User: The target is a bacterial glyoxalase/fosfomycin resistance/dioxygenase domain-containing protein: MELGAFSISLNVSNIEKSKNFYEALGFVITGGDISQKWLILRNGDSTTIGLFEGMFEKNMLTFNPGWNNQAKEVNPFNDIRQIQKELMSKGIALDAIIDENSSGPAHISLKDPDGNPVLIDQHR

The starting binder is a nanobody: QVQLQESGGGLVQAGGSLRLSCVASGRISVIDLMVWFRQAPGKERKFVAAITYLSKNYAESVKGRFTISRDNAKNTVHLQMNSLKPEDTAVYYCHSYDYWKPDEYWGKGTQVTVSS

Predicted starting complex, target first:
């Protein structure tokens, strides 16, 4: 089972300080608006982080089936309905679920054993 | 490329309600930031409400009166506006920030007019 592209959404207390820190590490802003407290940063062509102030309680892991870390389509890929079915068959609790009879873009969400949120978000 | 289309505006009496919709023609991700802005004649656009994933934020002037929500199956974001006041009169714009791509998208706006 492959989950696709990976990024992390960071819960930050001061987005301007966090922006400056990650820019010093060589990250570049590729999306969002600092006045909205919502920024997307990339380092090179494979590393993506989100900075979000006052929006989430915890850092969140994000996976995108059917895409790679450059946001390009990957074929074949594990459809999110199959991922959902396999996780549920293993006894994994899901916070958000999708209709198994649907197709195309969808998302599921869950928490790891330590309560860290995981978002699996299929774009195709 | 995503195109955004607002609807649901109109003329309403003070104290009334309206529900705005923003339908996206292309895929919007649950993590994308979706924002309602409004612009009164001769004024700058002002933030009204935003939603990303499970997080909702509101301008202080609308908190408790307006509710933003998302219907992912229909690629639609809604703004429920209750207890409307004449100062809510504006063109309301839907705007999106894409998580993965550097593009931003704006709708063409929908007029809301609140009469006293």
């Amino acid at each position: 089972m492959e989950l696709g592209a990976f990024s992390i959404s960071l819960n930050v207390s001061n987005i301007e300080k966090s922006k400056n820190f990650y820019e010093a590490l060589g990250f570049v802003i590729t999306g969002g608006d600092i006045s909205q407290k919502w920024l997307i940063l990339r380092n090179g062509d494979s590393t993506t982080i989100g900075l979000f102030e006052g929006m989430f309680e915890k850092n969140m892991l994000t996976f995108n089936p059917g895409w790679n870390n450059q946001a390009k389509e990957v074929n074949p890929f594990n459809d999110i309905r199959q991922i959902q079915k396999e996780l549920m068959s293993k006894g994994i609790a899901l916070d958000a679920i999708i209709d198994e009879n649907s197709s195309g873009p969808a998302h599921i969400s869950l928490k790891d054993p330590d309560g860290n949120p995981v978002l699996i978000d299929q774009h195709r | 490329q995503v195109q955004l289309q607002e609807s649901g505006g109109g003329l309403v009496q003070a104290g009334g309600s309206l529900r705005l919709s923003c339908v996206a023609s292309g895929r919007i991700s649950v993590i994308d930031l979706m924002v309602w802005f409004r612009q009164a004649p001769g004024k700058e656009r002002k933030f009204v409400a935003a939603i990303t994933y499970l997080s909702k934020n509101y301008a202080e002037s609308v908190k408790g009166r307006f509710t933003i929500s998302r219907d992912n199956a229909k690629n639609t974001v809604h703004l429920q506006m209750n207890s409307l006041k004449p100062e809510d009169t504006a063109v309301y714009y839907c705007h999106s920030y894409d998580y993965w791509k550097p593009d931003e998208y704006w709708g063409k706006g929908t007029q809301v007019t609140v009469s006293s």

How does it sit?

Expert: All structures and binding outcomes here are computed predictions, not measurements. Numbering is sequential along each chain, not by an antibody scheme.

The binder's three CDR loops cover the target's strands and neighbouring loops. In CDR1, Val30 and Ile31 lie against target Leu119. In CDR2, Tyr53 meets target Phe56, Met60 and Leu119. CDR3 supplies Tyr97 and Tyr99 beside target Trp38, and Trp100 beside target Trp67.

User: What do Val30Thr in CDR1 and Asn57Glu in CDR2 do?

Expert: Predicted binding is much weaker. The binder shifts, and polar Thr30 loses valine's contacts with target His107 and Leu119. The new glutamate leans on target residues 54 to 56 but approaches the target's own Glu57, probably causing repulsion. Either change could be responsible.

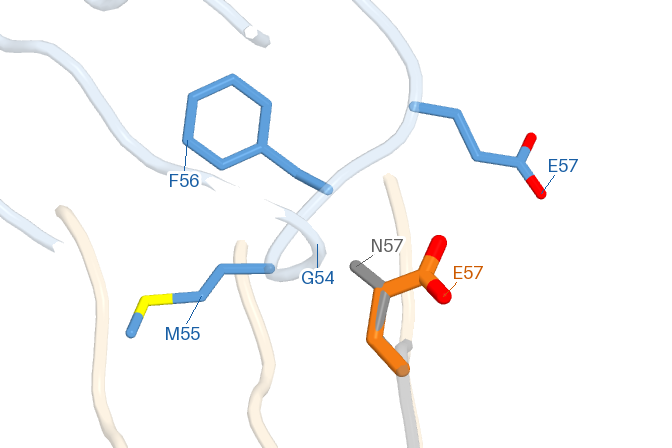
Asn57Glu by target Met55, Phe56 and Glu57, with the old binder laid onto the new pose (old side chain gray, new orange, target blue). Here and below, any dashes link polar atoms that lie close in one sampled model; a bond that most other predictions lack is treated as absent in the text.

User: And Ile31Tyr, with Pro102Val in CDR3?

Expert: The modelled interface deteriorates sharply, leaving no reliable placement. Binder Ile31 rests against target Phe56 and Leu119, where tyrosine may be too bulky. Pro102 only grazes target Thr30, though it may shape its loop.

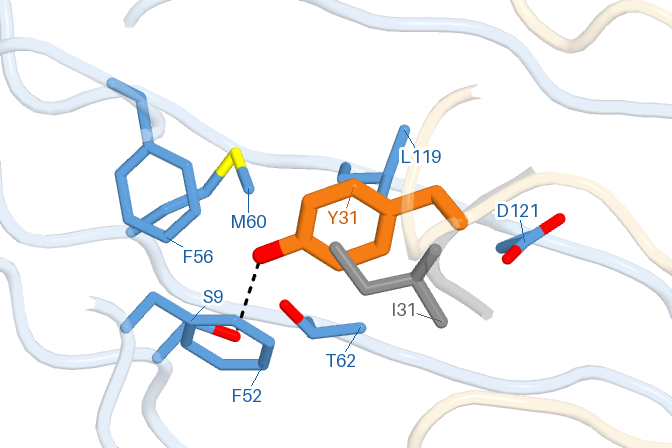
Ile31Tyr near target Phe56, Met60 and Leu119.

User: How about Ser29Glu in CDR1 with Tyr99Arg?

Expert: This is expected to be a weaker binder. Glu29 gives up serine's hydrogen bond to target Asp121 and touches target Pro105 as the binder moves. Arg99 hydrogen-bonds to target Ser9 but abandons tyrosine's contacts with target Trp38, Ile40 and Phe52, a greasy patch that probably suits a ring better.

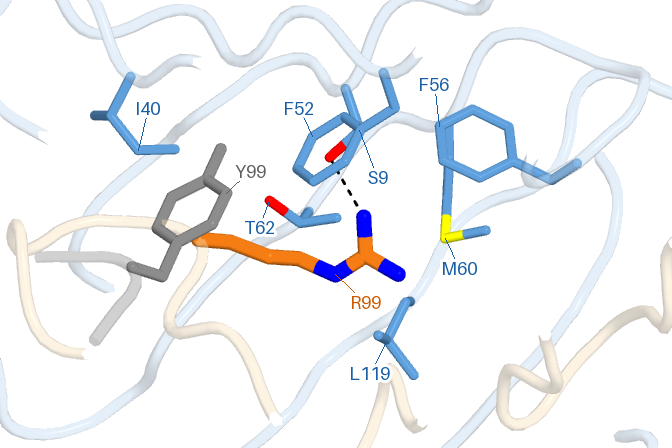
Tyr99Arg near target Ser9, Ile40 and Phe52.

User: What about Ser29Arg, Leu33Gly, Tyr53Pro and Asn57Tyr?

Expert: Predicted binding is far weaker, and the complex cannot be modelled with confidence. Glycine removes the binder side chain touching target Gln36 and Trp38. Proline removes both Tyr53's ring and its hydrogen bond to target Ser109. These losses are plausible causes, but the four changes cannot be separated.

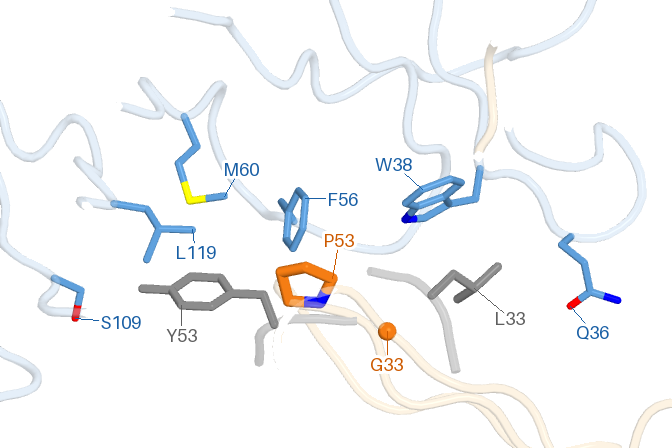
Tyr53Pro and Leu33Gly laid onto the earlier pose, near target Trp38, Phe56 and Ser109.

User: Suppose the changes are Ser29His, Leu33Ile, Tyr97Met and Trp100Tyr.

Expert: The modelled interface deteriorates greatly, with no dependable arrangement. Met97 lacks the ring that meets target Trp38 and the hydroxyl that can bond to target Asp33. Tyr100 is smaller than the tryptophan spanning target Ala5, Thr48 and Trp67. No single change can be blamed.

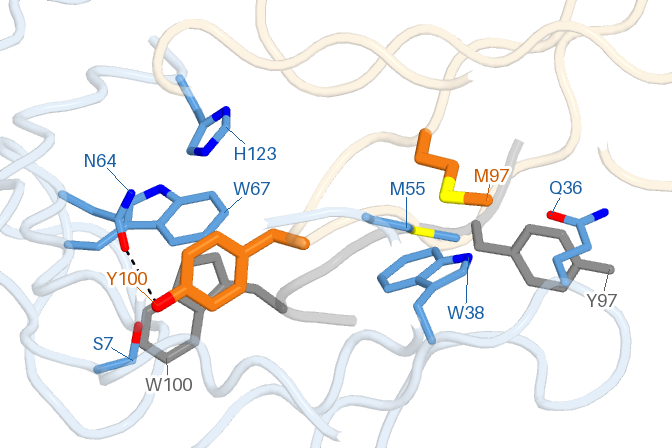
Trp100Tyr and Tyr97Met near target Trp38, Asn64 and Trp67.

User: What happens with Ile31Phe and Tyr97Arg?

Expert: A much weaker binder is expected, and its position is uncertain. As in trial 2, a ring at binder position 31 may crowd target Phe56 and Leu119. Arginine also puts a flexible, charged chain where tyrosine lies against target Trp38.

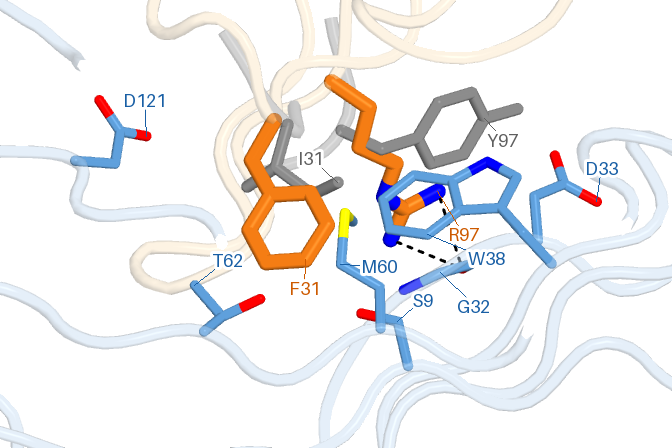
Tyr97Arg and Ile31Phe near target Asp33, Trp38 and Met60.

User: And Tyr53Asn, Tyr97Lys, Asp98Ile and Tyr99Thr?

Expert: Predicted binding becomes far weaker, with no trustworthy model of the complex. Three binder rings disappear together, probably stripping much of the hydrophobic cover from target Trp38, Phe52 and Phe56. Binder Asp98 makes little contact to begin with.

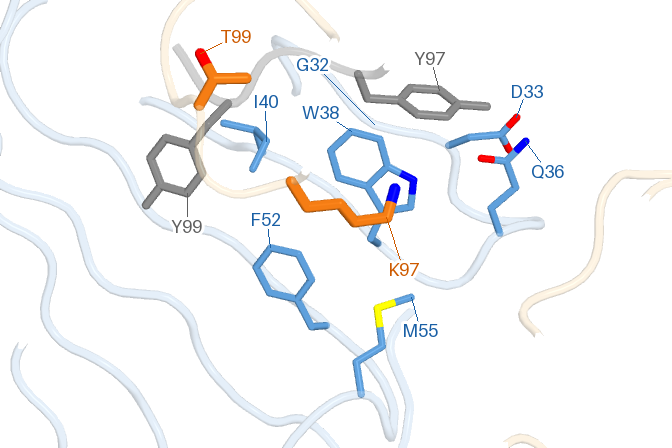
Tyr99Thr and Tyr97Lys near target Trp38, Ile40 and Phe52.

User: How does Leu33Phe with Trp100Phe fare?

Expert: The modelled interface deteriorates badly, and no convincing placement emerges. Phe33 may be too large for leucine's place beside target Gln36 and Trp38. Phe100 stays aromatic but cannot make tryptophan's hydrogen bond to target Asn64. This trial alone does not say which matters.

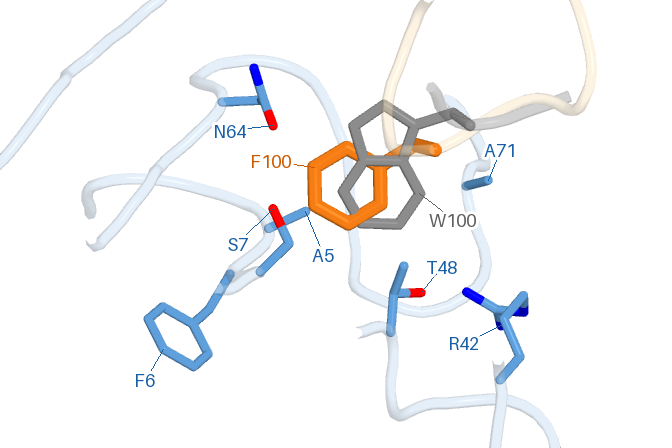
Trp100Phe near target Ala5, Thr48 and Asn64.

User: What of Leu33Asp, Thr52Arg, Tyr53Trp and Glu104Pro?

Expert: This should be a much weaker binder, by prediction, and its orientation is unresolved. Binder Leu33 and Thr52 both touch target Trp38, so two charges arrive at a largely nonpolar surface. Trp53 adds bulk and drops tyrosine's hydroxyl. Binder Glu104 has no lasting contact to lose.

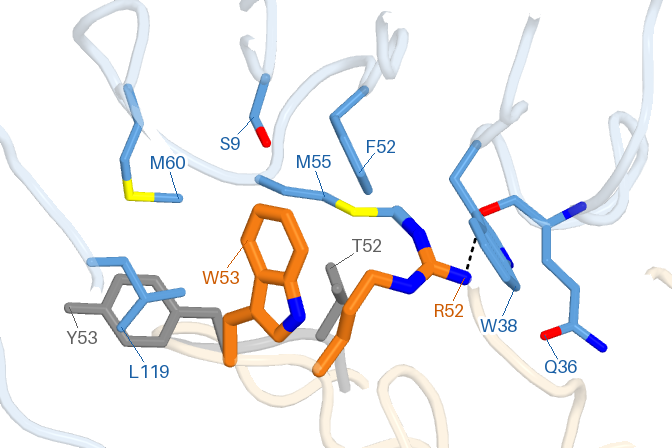
Tyr53Trp and Thr52Arg near target Trp38, Met55 and Met60.

User: What about Leu33Ile, Leu54Glu, Ser55Gly and Trp100Phe?

Expert: Predicted binding is stronger, and all four carry forward into the best design so far. Ile33 keeps target Trp38 and trades Gln36 for hydrophobic Ile40. Gly55 loses serine's hydrogen bond to the backbone of target Met55, while Glu54 only skims target Phe56. Phe100 still meets target Ser7, Asn64 and Trp67, without the hydrogen bond.

Elsewhere, binder Thr52 moves from target Trp38 and Met55 to Phe52 and Phe56, and binder Val30's backbone bonds to target Asp121. The credit cannot be divided, but Phe100 is tolerated here, which casts suspicion on Phe33 in trial 8.

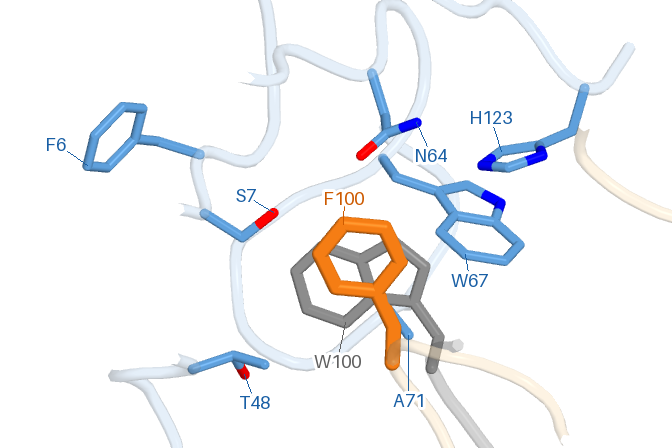
Trp100Phe near target Ser7, Asn64 and Trp67.

User: From there, what do Val35Asp and Gly55Thr do?

Expert: The modelled interface deteriorates severely, leaving the placement in doubt. Binder Val35 just brushes target Gln36 and Trp38, and Gly55 just brushes target Met55 and Phe56, so lost contacts explain little. Aspartate may be poorly accommodated, or threonine may strain the CDR2 turn.

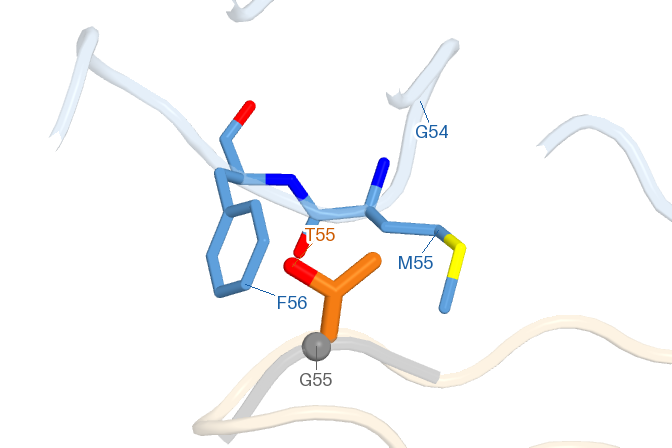
Gly55Thr laid onto the earlier pose, near target Gly54, Met55 and Phe56.

User: And Ser29Leu with Phe100Glu?

Expert: Predicted binding is much weaker, without a credible bound arrangement. Binder Ser29 now makes only marginal contact. The likelier cause is replacing Phe100's ring, which lies against target Trp67, with a charge that is costly to bury.

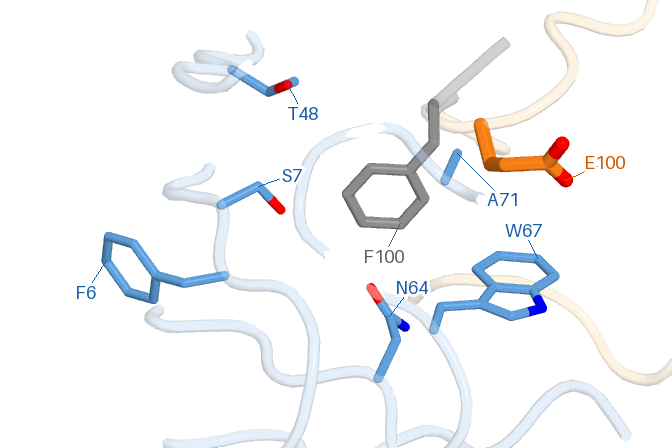
Phe100Glu near target Ser7, Asn64 and Trp67.

User: How about Gly55Asp and Tyr99Lys?

Expert: The result is expected to be a weaker binder. Asp55 gains hydrogen bonds to the backbone of target Glu57 and Lys58. Lys99 retains a bond to target Ser9 but loses target Thr48, Gly50 and Phe52. The binder shifts, pulling its Val30 off target His107 and Leu119. The new bonds apparently cannot make up for the lost packing.

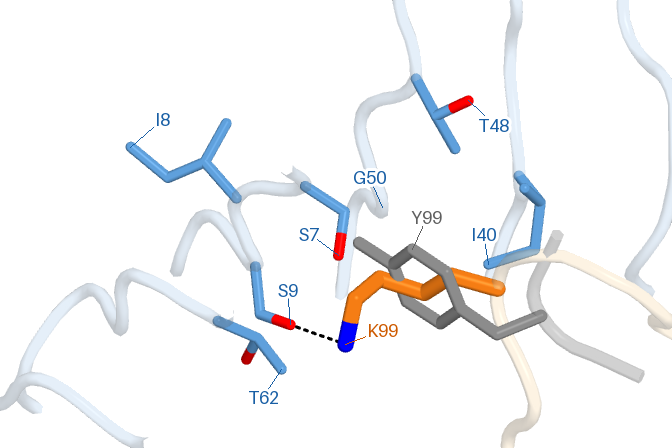
Tyr99Lys near target Ser9, Ile40 and Thr48.

User: What follows from Arg27Thr, Thr52Arg, Tyr99Gly and Lys101Arg?

Expert: The modelled interface deteriorates markedly. Gly99 leaves tyrosine's site almost empty, although Arg52 reaches target Ser9. Arg101 keeps target Trp67 but loses Ala71, and Thr27 has no stable contact. The binder slides, bringing its Asp32 near the like-charged target Asp121. Losing the ring at 99 is a plausible main cause.

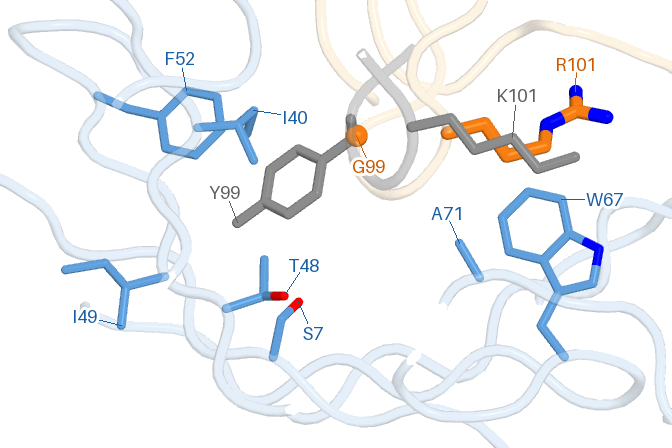
Tyr99Gly and Lys101Arg near target Ile40, Phe52 and Trp67.

User: And Asn57Ser with Tyr99Phe?

Expert: A stronger binder is expected, so both join the best design so far. Phe99 keeps tyrosine's packing against target Ser7, Ile40, Thr48, Gly50 and Phe52, while shedding hydrogen bonds to target Ser9 and the backbone of Ile8 and Gly50. That suggests the ring matters more than the hydroxyl. Ser57 preserves asparagine's bond to the backbone of target Gln36 and releases target Lys37. Either change may supply the gain.

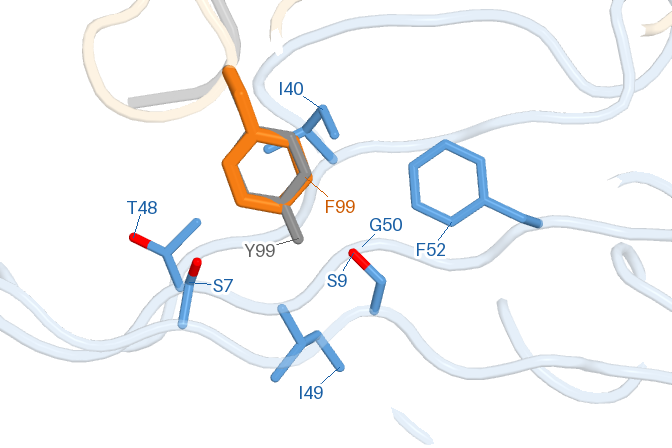
Tyr99Phe near target Ile40, Thr48 and Phe52.

User: What do Phe100Tyr and Lys101Glu do?

Expert: Predicted binding is far weaker, and no placement is reliable. Tyrosine adds a hydroxyl where phenylalanine nestles against target Ala5, Ser7, Thr48 and Trp67. Glutamate reverses the charge of a lysine lying along target Trp67 and Ala71, and an aromatic face generally prefers a positive neighbour. Both could contribute.

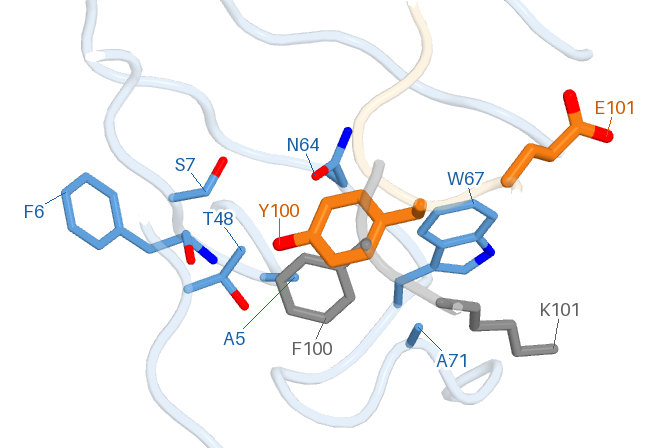
Phe100Tyr and Lys101Glu near target Thr48, Trp67 and Ala71.

User: And Tyr97Phe with Asp98Gly?

Expert: The modelled interface improves, and both changes are kept. Phe97 stays against target Thr30, Gly31 and Trp38, losing tyrosine's hydrogen bonds to the first two and its contact with target Ile40. Gly98 gives up aspartate's faint touch on target Trp67. The contacts do not explain the gain, though shedding polar groups or freeing the loop might.

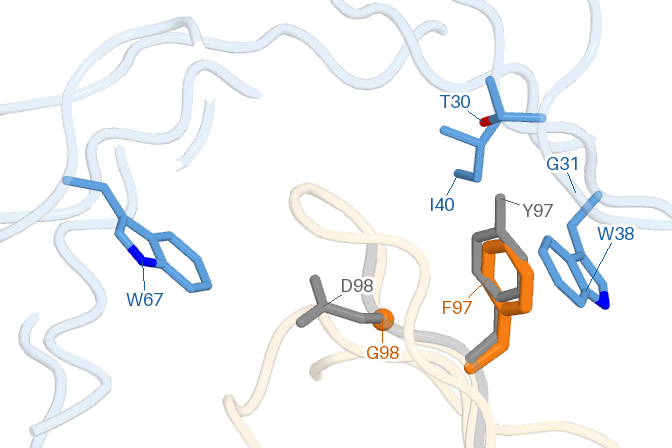
Tyr97Phe and Asp98Gly near target Thr30, Gly31 and Trp38.

User: Which design is best overall?

Expert: The one from trial 17: QVQLQESGGGLVQAGGSLRLSCVASGRISVIDIMVWFRQAPGKERKFVAAITYEGKSYAESVKGRFTISRDNAKNTVHLQMNSLKPEDTAVYYCHSFGFFKPDEYWGKGTQVTVSS

It combines Leu33Ile, Leu54Glu, Ser55Gly, Asn57Ser, Tyr97Phe, Asp98Gly, Tyr99Phe and Trp100Phe. Its interface is confidently modelled, and predicted binding is much stronger than at the start.

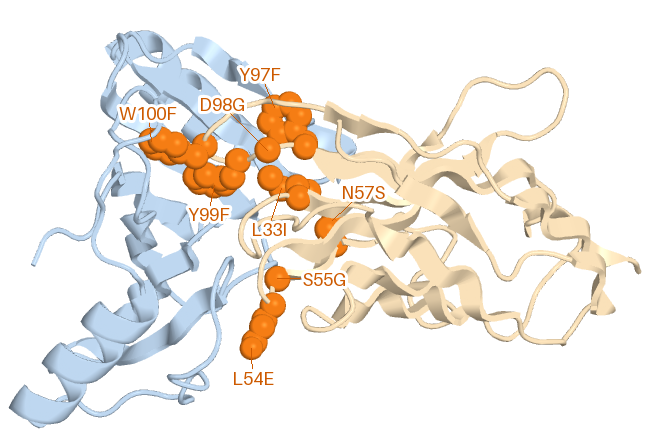
The final complex, with the target pale blue, the binder pale orange and changed side chains as orange spheres.

User: So what does this target want from a binder?

Expert: The predictions favor hydrophobic coverage of its strands, led by three binder phenylalanines. Phe97 sits on target Trp38, Phe99 on Ile40 and Phe52, and Phe100 between Ala5, Thr48 and Trp67, with binder Lys101 alongside.

They also favor compact aliphatic residues in CDR1: Val30 and Ile31 against target Leu119, with backbone bonds to Asp121, and Ile33 against target Trp38 and Ile40. In CDR2, Thr52 and Tyr53 cover target Phe56, Tyr53 bonds to target Ser109, and Ser57 bonds to the backbone of target Gln36.

They disfavor charged or tiny replacements for the CDR3 rings, aromatic bulk at binder positions 31 and 33, and an acid near target Glu57. Because every trial combines changes, these preferences are inferences. The recurring pattern is that several hydrogen bonds can be given up when the hydrophobic packing is preserved.